The target is Primase C-terminal 1 domain-containing protein.

Target sequence: MQRGGEGRLMFDDRPDFRPNLTPREIFQLGSFGGTYWRPIYSSVLSMELSDQHLEFEEWWEGIPSSFLTSEVYDKSVNRFGVKSGTSLEMWESKGWISSEDPYGWVQWYCRFFSGRRGPDDDRQIKRWKSFAGERGRFRSQLIKKVIAREAGFDDDSVSPVIRQSLQHWGYRLTESDFDKAALRLWEKSF

Starting binder sequence: MKKELTKEEVKELAEKLKKLLKRLAKKHNNEKLIKLVDILLKEVDKVGGQDDFQEAMFNFQEVIVSAEELEEFFDDDFVDEMVDIADGL

Here is the predicted structure of the unmutated complex.
């Protein structure tokens, strides 16, 4: 993995997957109210899981355990100060959690980032593209709201729930991404 | 955008969200979409304050990208209105 221009992460074998936050950065910035790696019961594996963050232990150096394994959700941990949803039971009941990654997309991303490749990669990258990709629904909506509010691309008061969600998907809006998309929208309307 | 929402403002936004979801289900009349909307409406009924509302909106965003077989029903107008509601508009 290499970091390309504008902070994008580059995976030579999957050029269509371009997050701009590493797994470390997702947690260092404050995500999931600090609870992502908490002990869980996995219904897809029918077992208790704990300490799964230790698979990547060196990545978390300097990050407090309250940002990683807290059993109590604290929205003040979140970069944007909003409460995000993490109903693992609902995702499991809908079959959206793979037994390969019982903690969800971020666990998949950690393993992909470390070099794992597997049959679920196409699905997980498609989900990322749909949410946070260059034409992803929620990246696009964030940009539209920033334009409509006449705000800066980095004005955290504009759509903080979307910004927190995008961060959980390994993406934050950059000036370059905003300018490129804003130009495309202006050209389309003329 | 307001930094804090009153419980009355949250109630009004929750009602806007319920109306949006009901319109979506009625517009497409698709059995799987109707079942999903019924689940989402139950989640909206649990909203009592700003934190519950923010959590619900986050979950809805995740549902939209995860329910791949229903992707065609979540058009740009629906997503735009949902995001406005999430922003307290």
């Amino acid at each position: 993995m290499q970091r390309g221009g504008e902070g994008r992460l580059m995976f030579d074998d999957r050029p269509d997957f371009r997050p701009n936050l590493t797994p470390r950065e997702i947690f260092q910035l404050g995500s999931f109210g600090g609870t992502y790696w908490r002990p869980i019961y996995s219904s897809v594996l029918s077992m208790e899981l704990s300490d799964q963050h230790l698979e990547f232990e060196e990545w978390w150096e300097g990050i407090p355990s309250s940002f990683l394994t807290s059993e109590v959700y604290d929205k003040s941990v979140n970069r944007f100060g909003v409460k995000s949803g993490t109903s693992l039971e609902m995702w499991e009941s809908k079959g959206w959690i793979s037994s390969e990654d019982p903690y969800g997309w971020v666990q998949w991303y950690c393993r992909f980032f470390s070099g794992r490749r597997g049959p679920d990669d196409d699905r997980q990258i498609k989900r990322w593209k749909s949410f946070a990709g260059e034409r992803g629904r929620f990246r696009s909506q964030l940009i539209k709201k920033v334009i409509a509010r006449e705000a800066g691309f980095d004005d955290d008061s504009v759509s903080p729930v979307i910004r927190q969600s995008l961060q959980h998907w390994g993406y934050r809006l950059t000036e370059s991404d905003f300018d490129k998309a804003a130009l495309r929208l202006w050209e389309k309307s003329f | 955008m307001k930094k804090e929402l009153t419980k009355e403002e949250v109630k009004e936004l929750a009602e806007k969200l319920k109306k949006l979801l009901k319109r979506l289900a009625k517009k497409h009349n698709n059995e799987k979409l109707i079942k999903l909307v019924d689940i989402l409406l139950k989640e909206v009924d649990k909203v009592g304050g700003q934190d519950d509302f923010q959590e619900a909106m986050f979950n809805f965003q995740e549902v939209i990208v995860s329910a791949e077989e229903l992707e065609e029903f979540f058009d740009d107008d629906f997503v735009d209105e949902m995001v406005d509601i999430a922003d307290g508009l």

All structures and effects on binding here are estimates from a structure prediction model, not measurements.

The first mutant is E71Y, at a binder loop residue whose backbone hydrogen-bonds to target R137. Its predicted affinity comes out ahead of the starting design's, and it becomes the running best. Y71 lies against target S130 and R137, hydrogen-bonding to the backbone of S130 and to R137, while binder E72 and D76 gain salt bridges to R137. Tyrosine probably suits the site by offering both a broad ring and a hydroxyl.

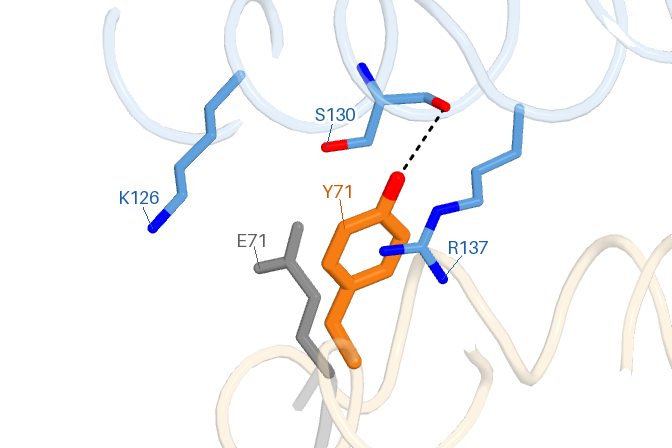
E71Y near target K126, S130 and R137, with the old side chain gray, the new one orange and target residues blue. Only one of the repeated predictions is pictured each time, with dashes for its possible hydrogen bonds; some don't hold up in repeat predictions, and the text doesn't count them.

E62H replaces a glutamate in binder helix 3 that touches target W91 and W169 and hydrogen-bonds to W169. From what the model says, it likely has little effect on binding, and it is not retained. H62 keeps both tryptophan contacts and adds target F131 but loses the hydrogen bond, perhaps an even trade.

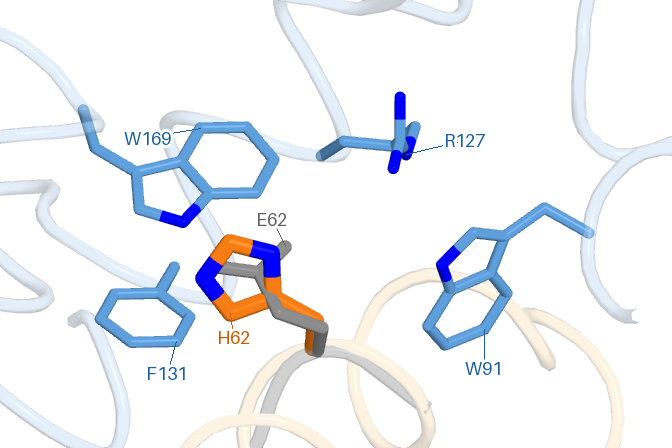
E62H with target W91, R127, F131 and W169.

A67M/Y71E changes a helix 3 alanine touching target W96 and removes the tyrosine beside target S130 and R137. Per the model, it probably lowers affinity sharply. M67 still meets W96, but E71 only grazes R137. Losing the tyrosine likely explains part of the drop, though the methionine may also contribute.

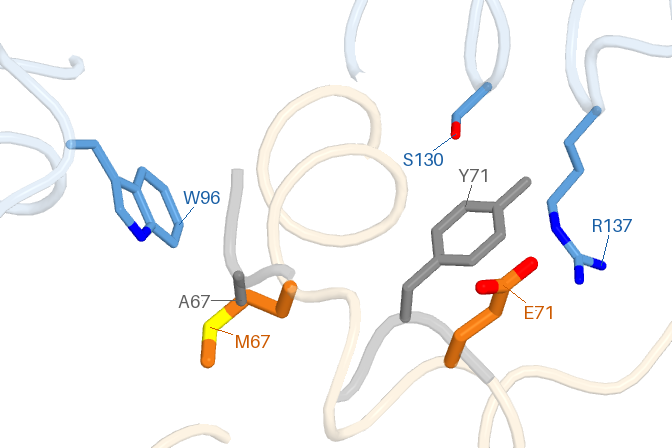
A67M/Y71E with target W96, S130 and R137.

F58L/E72L alters a helix 3 phenylalanine contacting target S84, G85, S165 and H168, and a loop glutamate paired with target R137. Set against the running best, its predicted affinity comes out far behind. The model cannot place this binder reliably, so the losses of the ring and the charge cannot be weighed separately.

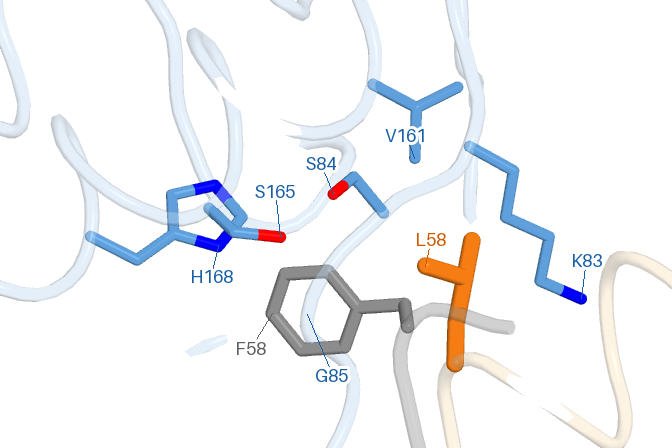
F58L with target K83, S84, G85, V161, S165 and H168.

In V63F/D84Q, the original helix 3 valine touches target W91 and W96, and the helix 4 aspartate forms a salt bridge with target K145. The model suggests that the pair greatly diminishes binding. No dependable complex emerges; crowding at the tryptophans and loss of the charge pair are both possible causes.

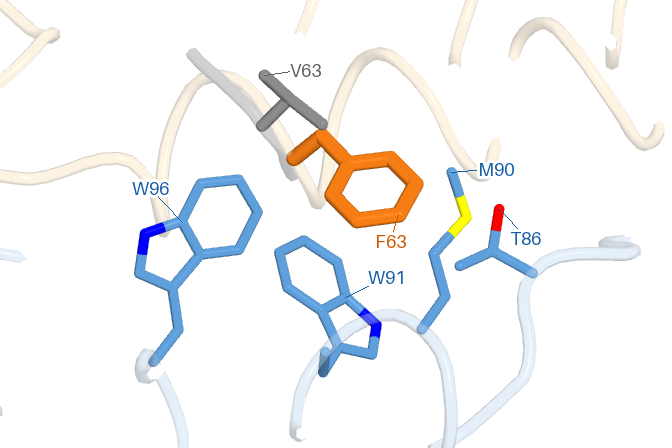
V63F with target T86, M90, W91 and W96.

S66N changes a helix 3 serine that contacts target W96 and hydrogen-bonds to both W96 and R127. Per the model, it probably lowers affinity. N66 preserves these interactions and adds target W91, but binder Q54 and E55 lose their hydrogen bonds to the backbone of target K83. The cost may come from a shift of the helix rather than from local chemistry.

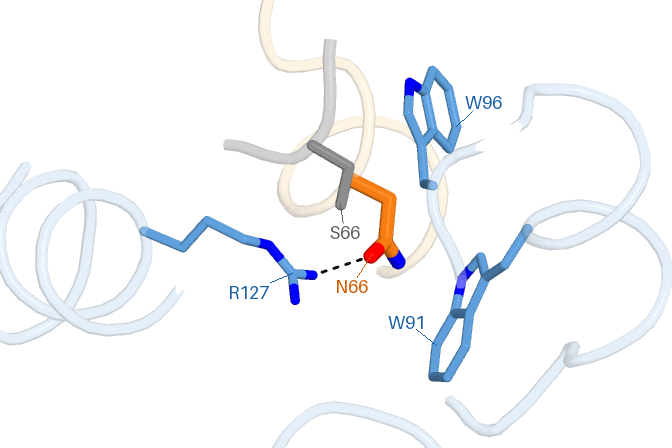
S66N with target W91, W96 and R127.

E62D/D76H shortens the glutamate at target W91 and W169 and replaces a helix 4 aspartate paired with target R137. Its computed affinity falls far behind the running best. D62 leaves the tryptophans and only brushes target G85 and T86, while H76 touches R137 without a salt bridge. Aspartate may be too short here, although either mutation could be responsible.

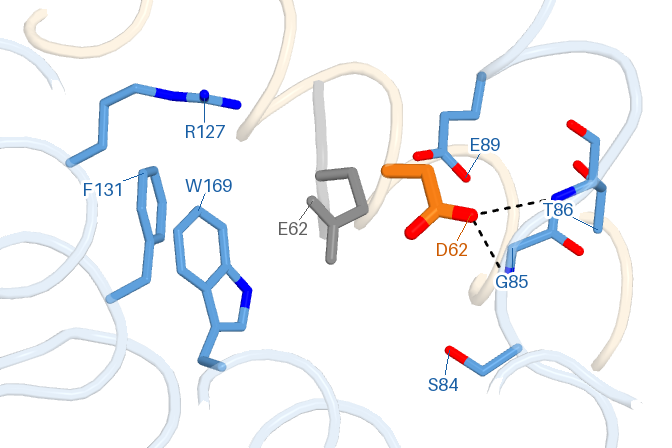
E62D with target S84, G85, T86, E89, R127, F131 and W169.

E68R reverses the charge of a binder loop residue touching target R123. From what the model says, it likely weakens binding severely. The binder's position becomes uncertain, and repulsion from R123 and neighboring basic residues is a plausible reason.

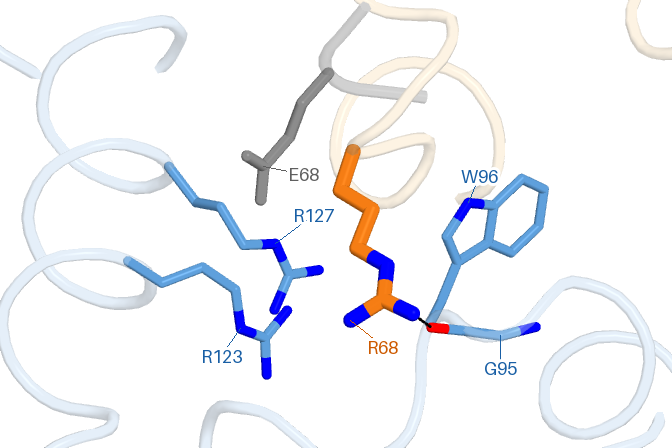
E68R with target G95, W96, R123 and R127.

E55L/F74L replaces a helix 3 glutamate, which holds target K83 through a salt bridge and a backbone hydrogen bond, and a loop phenylalanine whose backbone bonds to target R137. Per the model, the pair probably reduces affinity greatly. With no trustworthy binding geometry, there are no contacts to explain the loss.

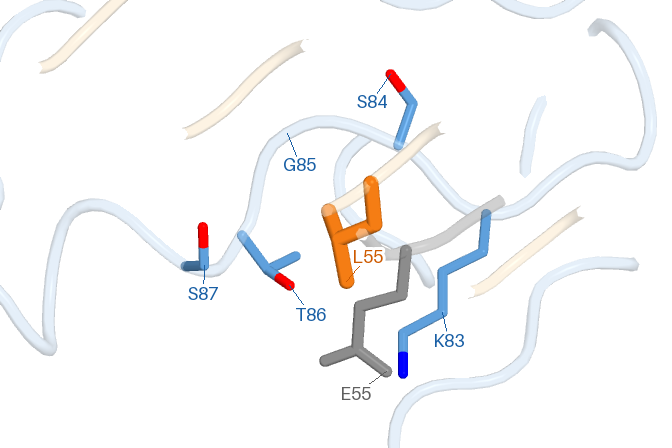
E55L with target K83, S84, G85, T86 and S87.

D51F/V83F changes a helix 3 aspartate that pairs with target K75 and touches K83, and a helix 4 valine contacting target F138, Q141, K145 and I162. Its predicted affinity trails the running best by a wide margin. F51 hardly reaches K75, binder F83 loses K145, and binder Q54 leaves target V82 and K83. The missing salt bridge, the added bulk or both may unseat the helices.

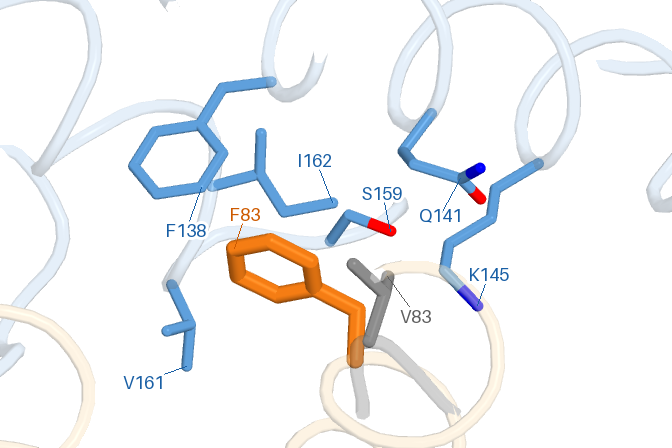
V83F with target F138, Q141, K145, S159, V161 and I162.

F58L/A86S changes the phenylalanine spanning target S84, G85, S165 and H168, along with a helix 4 alanine that skims target V161. The model suggests that binding is much diminished. L58 reaches only S84 and V161, and binder S86 makes no lasting contact. Both mutants carrying F58L fare badly, which suggests that leucine covers too little of this surface, though neither isolates it.

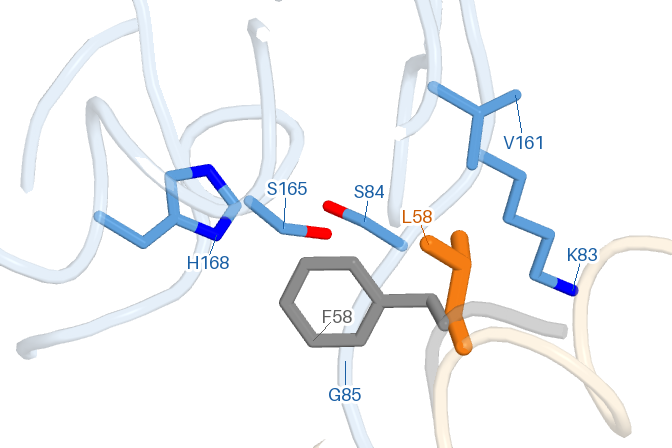
F58L with target K83, S84, G85, V161, S165 and H168.

V65T/E72A alters a helix 3 valine touching target S130, F131 and W169, and the loop glutamate paired with target R137. Per the model, it probably lowers affinity. T65 loses W169, A72 has no stable contact, and binder Y71 loses its hydrogen bond to R137. A polar group among aromatic rings and a looser hold on R137 could each contribute.

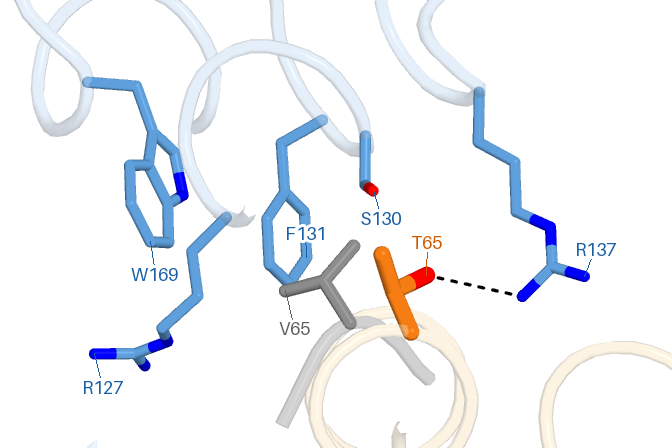
V65T with target R127, S130, F131, R137 and W169.

Q54E/E62H changes a helix 3 glutamine that touches target V82 and K83 and hydrogen-bonds to the K83 backbone, plus the glutamate at target W91 and W169. Its predicted affinity comes out far behind the running best. E54 disengages, and H62 meets target T86 instead of the tryptophans. Since E62H alone is about neutral, the loss appears to come from Q54E in this setting, where it adds an acid between binder D51 and E55.

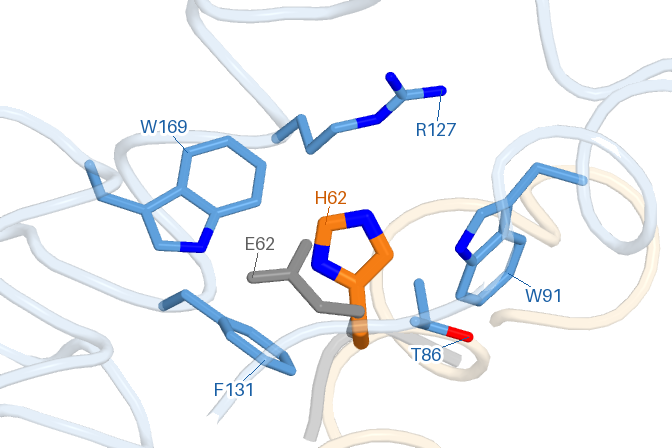
E62H with target T86, W91, R127, F131 and W169.

E55V/E62H replaces the glutamate paired with target K83 and the one at target W91 and W169. From what the model says, it likely enhances binding, and both mutations join E71Y in the running best. V55 rests against K83 without the salt bridge or backbone hydrogen bond, and H62 touches both tryptophans. Comparison with E62H alone points to the valine, at least alongside H62, but the contacts do not explain the gain.

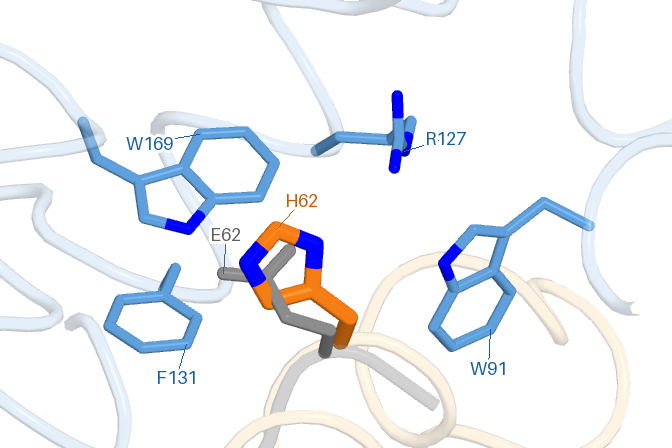
E62H with target W91, R127, F131 and W169.

Q61I changes a helix 3 glutamine that contacts target F131 and F138 and hydrogen-bonds to target S165. Per the model, it probably cuts affinity sharply. I61 keeps only F138, and binder contacts with target K83 and G85 also thin out. The site seems to need glutamine's reach and polar tip, which isoleucine lacks.

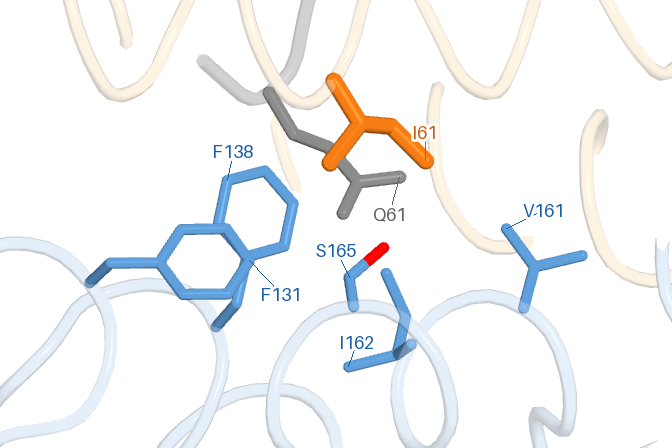
Q61I with target F131, F138, V161, I162 and S165.

F58M/S66N replaces the phenylalanine at target S84, G85, S165 and H168, and the serine at target W96 and R127. Its computed affinity lands far behind the running best. M58 loses H168, while N66 keeps the R127 hydrogen bond and adds target W91. This again suggests a preference for a ring at binder position 58, although S66N may share the cost.

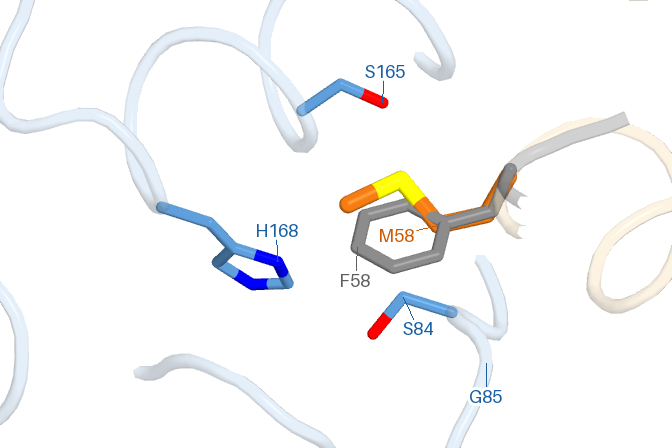
F58M with target S84, G85, S165 and H168.

Q54E/S66N changes the glutamine at target V82 and K83 and the serine at target W96 and R127. The model suggests that it enhances binding, and it becomes the running best. E54 keeps the glutamine's contacts and adds a salt bridge to target K75, N66 retains W96 and R127, and binder N59 gains a hydrogen bond to target T86. Both mutations appeared earlier in weaker mutants, so context seems to matter. With E55 now valine, an acid at 54 may face less repulsion, but neither mutation is isolated here.

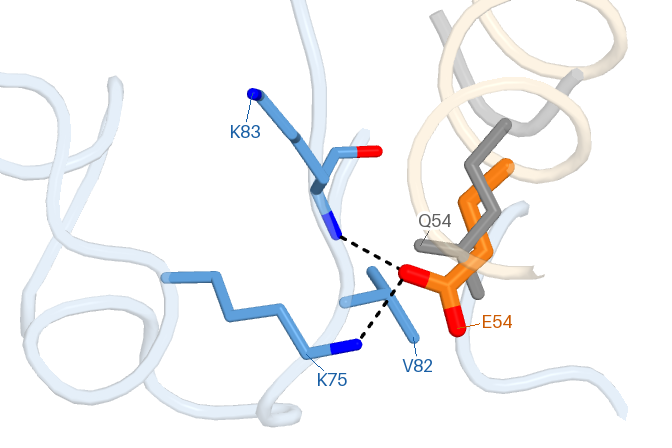
Q54E with target K75, V82 and K83.

The best design overall carries Q54E/E55V/E62H/S66N/E71Y. It is predicted to bind far better than the starting design, with a confidently modelled interface.

Final binder sequence: MKKELTKEEVKELAEKLKKLLKRLAKKHNNEKLIKLVDILLKEVDKVGGQDDFEVAMFNFQHVIVNAEELYEFFDDDFVDEMVDIADGL

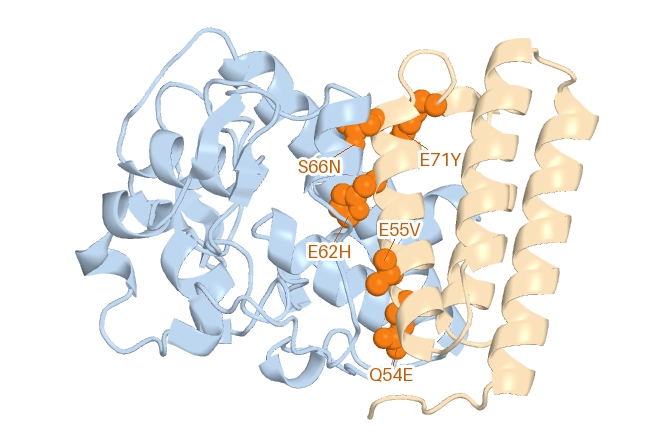
The final complex, with the target pale blue, the binder pale orange and side chains that differ from the start as orange spheres.

The predictions favor an interface centered on binder helix 3, with F58 spanning target S84, G85, S165 and H168, and Q61 hydrogen-bonding to target S165. Histidine or glutamate at binder position 62 reaches target W91 and W169, while valines at 63 and 65 meet target W96 and F131. Serine or, in the final context, asparagine at 66 bonds to target R127. Binder Y71 engages target R137, and the nonpolar V79, M82 and V83 of helix 4 cover the surface around target F138 and I162.

Around this core, the predictions favor acids facing the target's lysines: binder D51 and E54 at K75, D76 at K144, and D80 and D84 at K145. E54 is favored only in the presence of V55 and N66. The clearest changes to avoid are arginine at binder position 68 and isoleucine at 61. Paired mutations also argue, less directly, against losing the rings at 58 and 71, shortening residue 62, enlarging 63 or 83, and removing the acid at 72.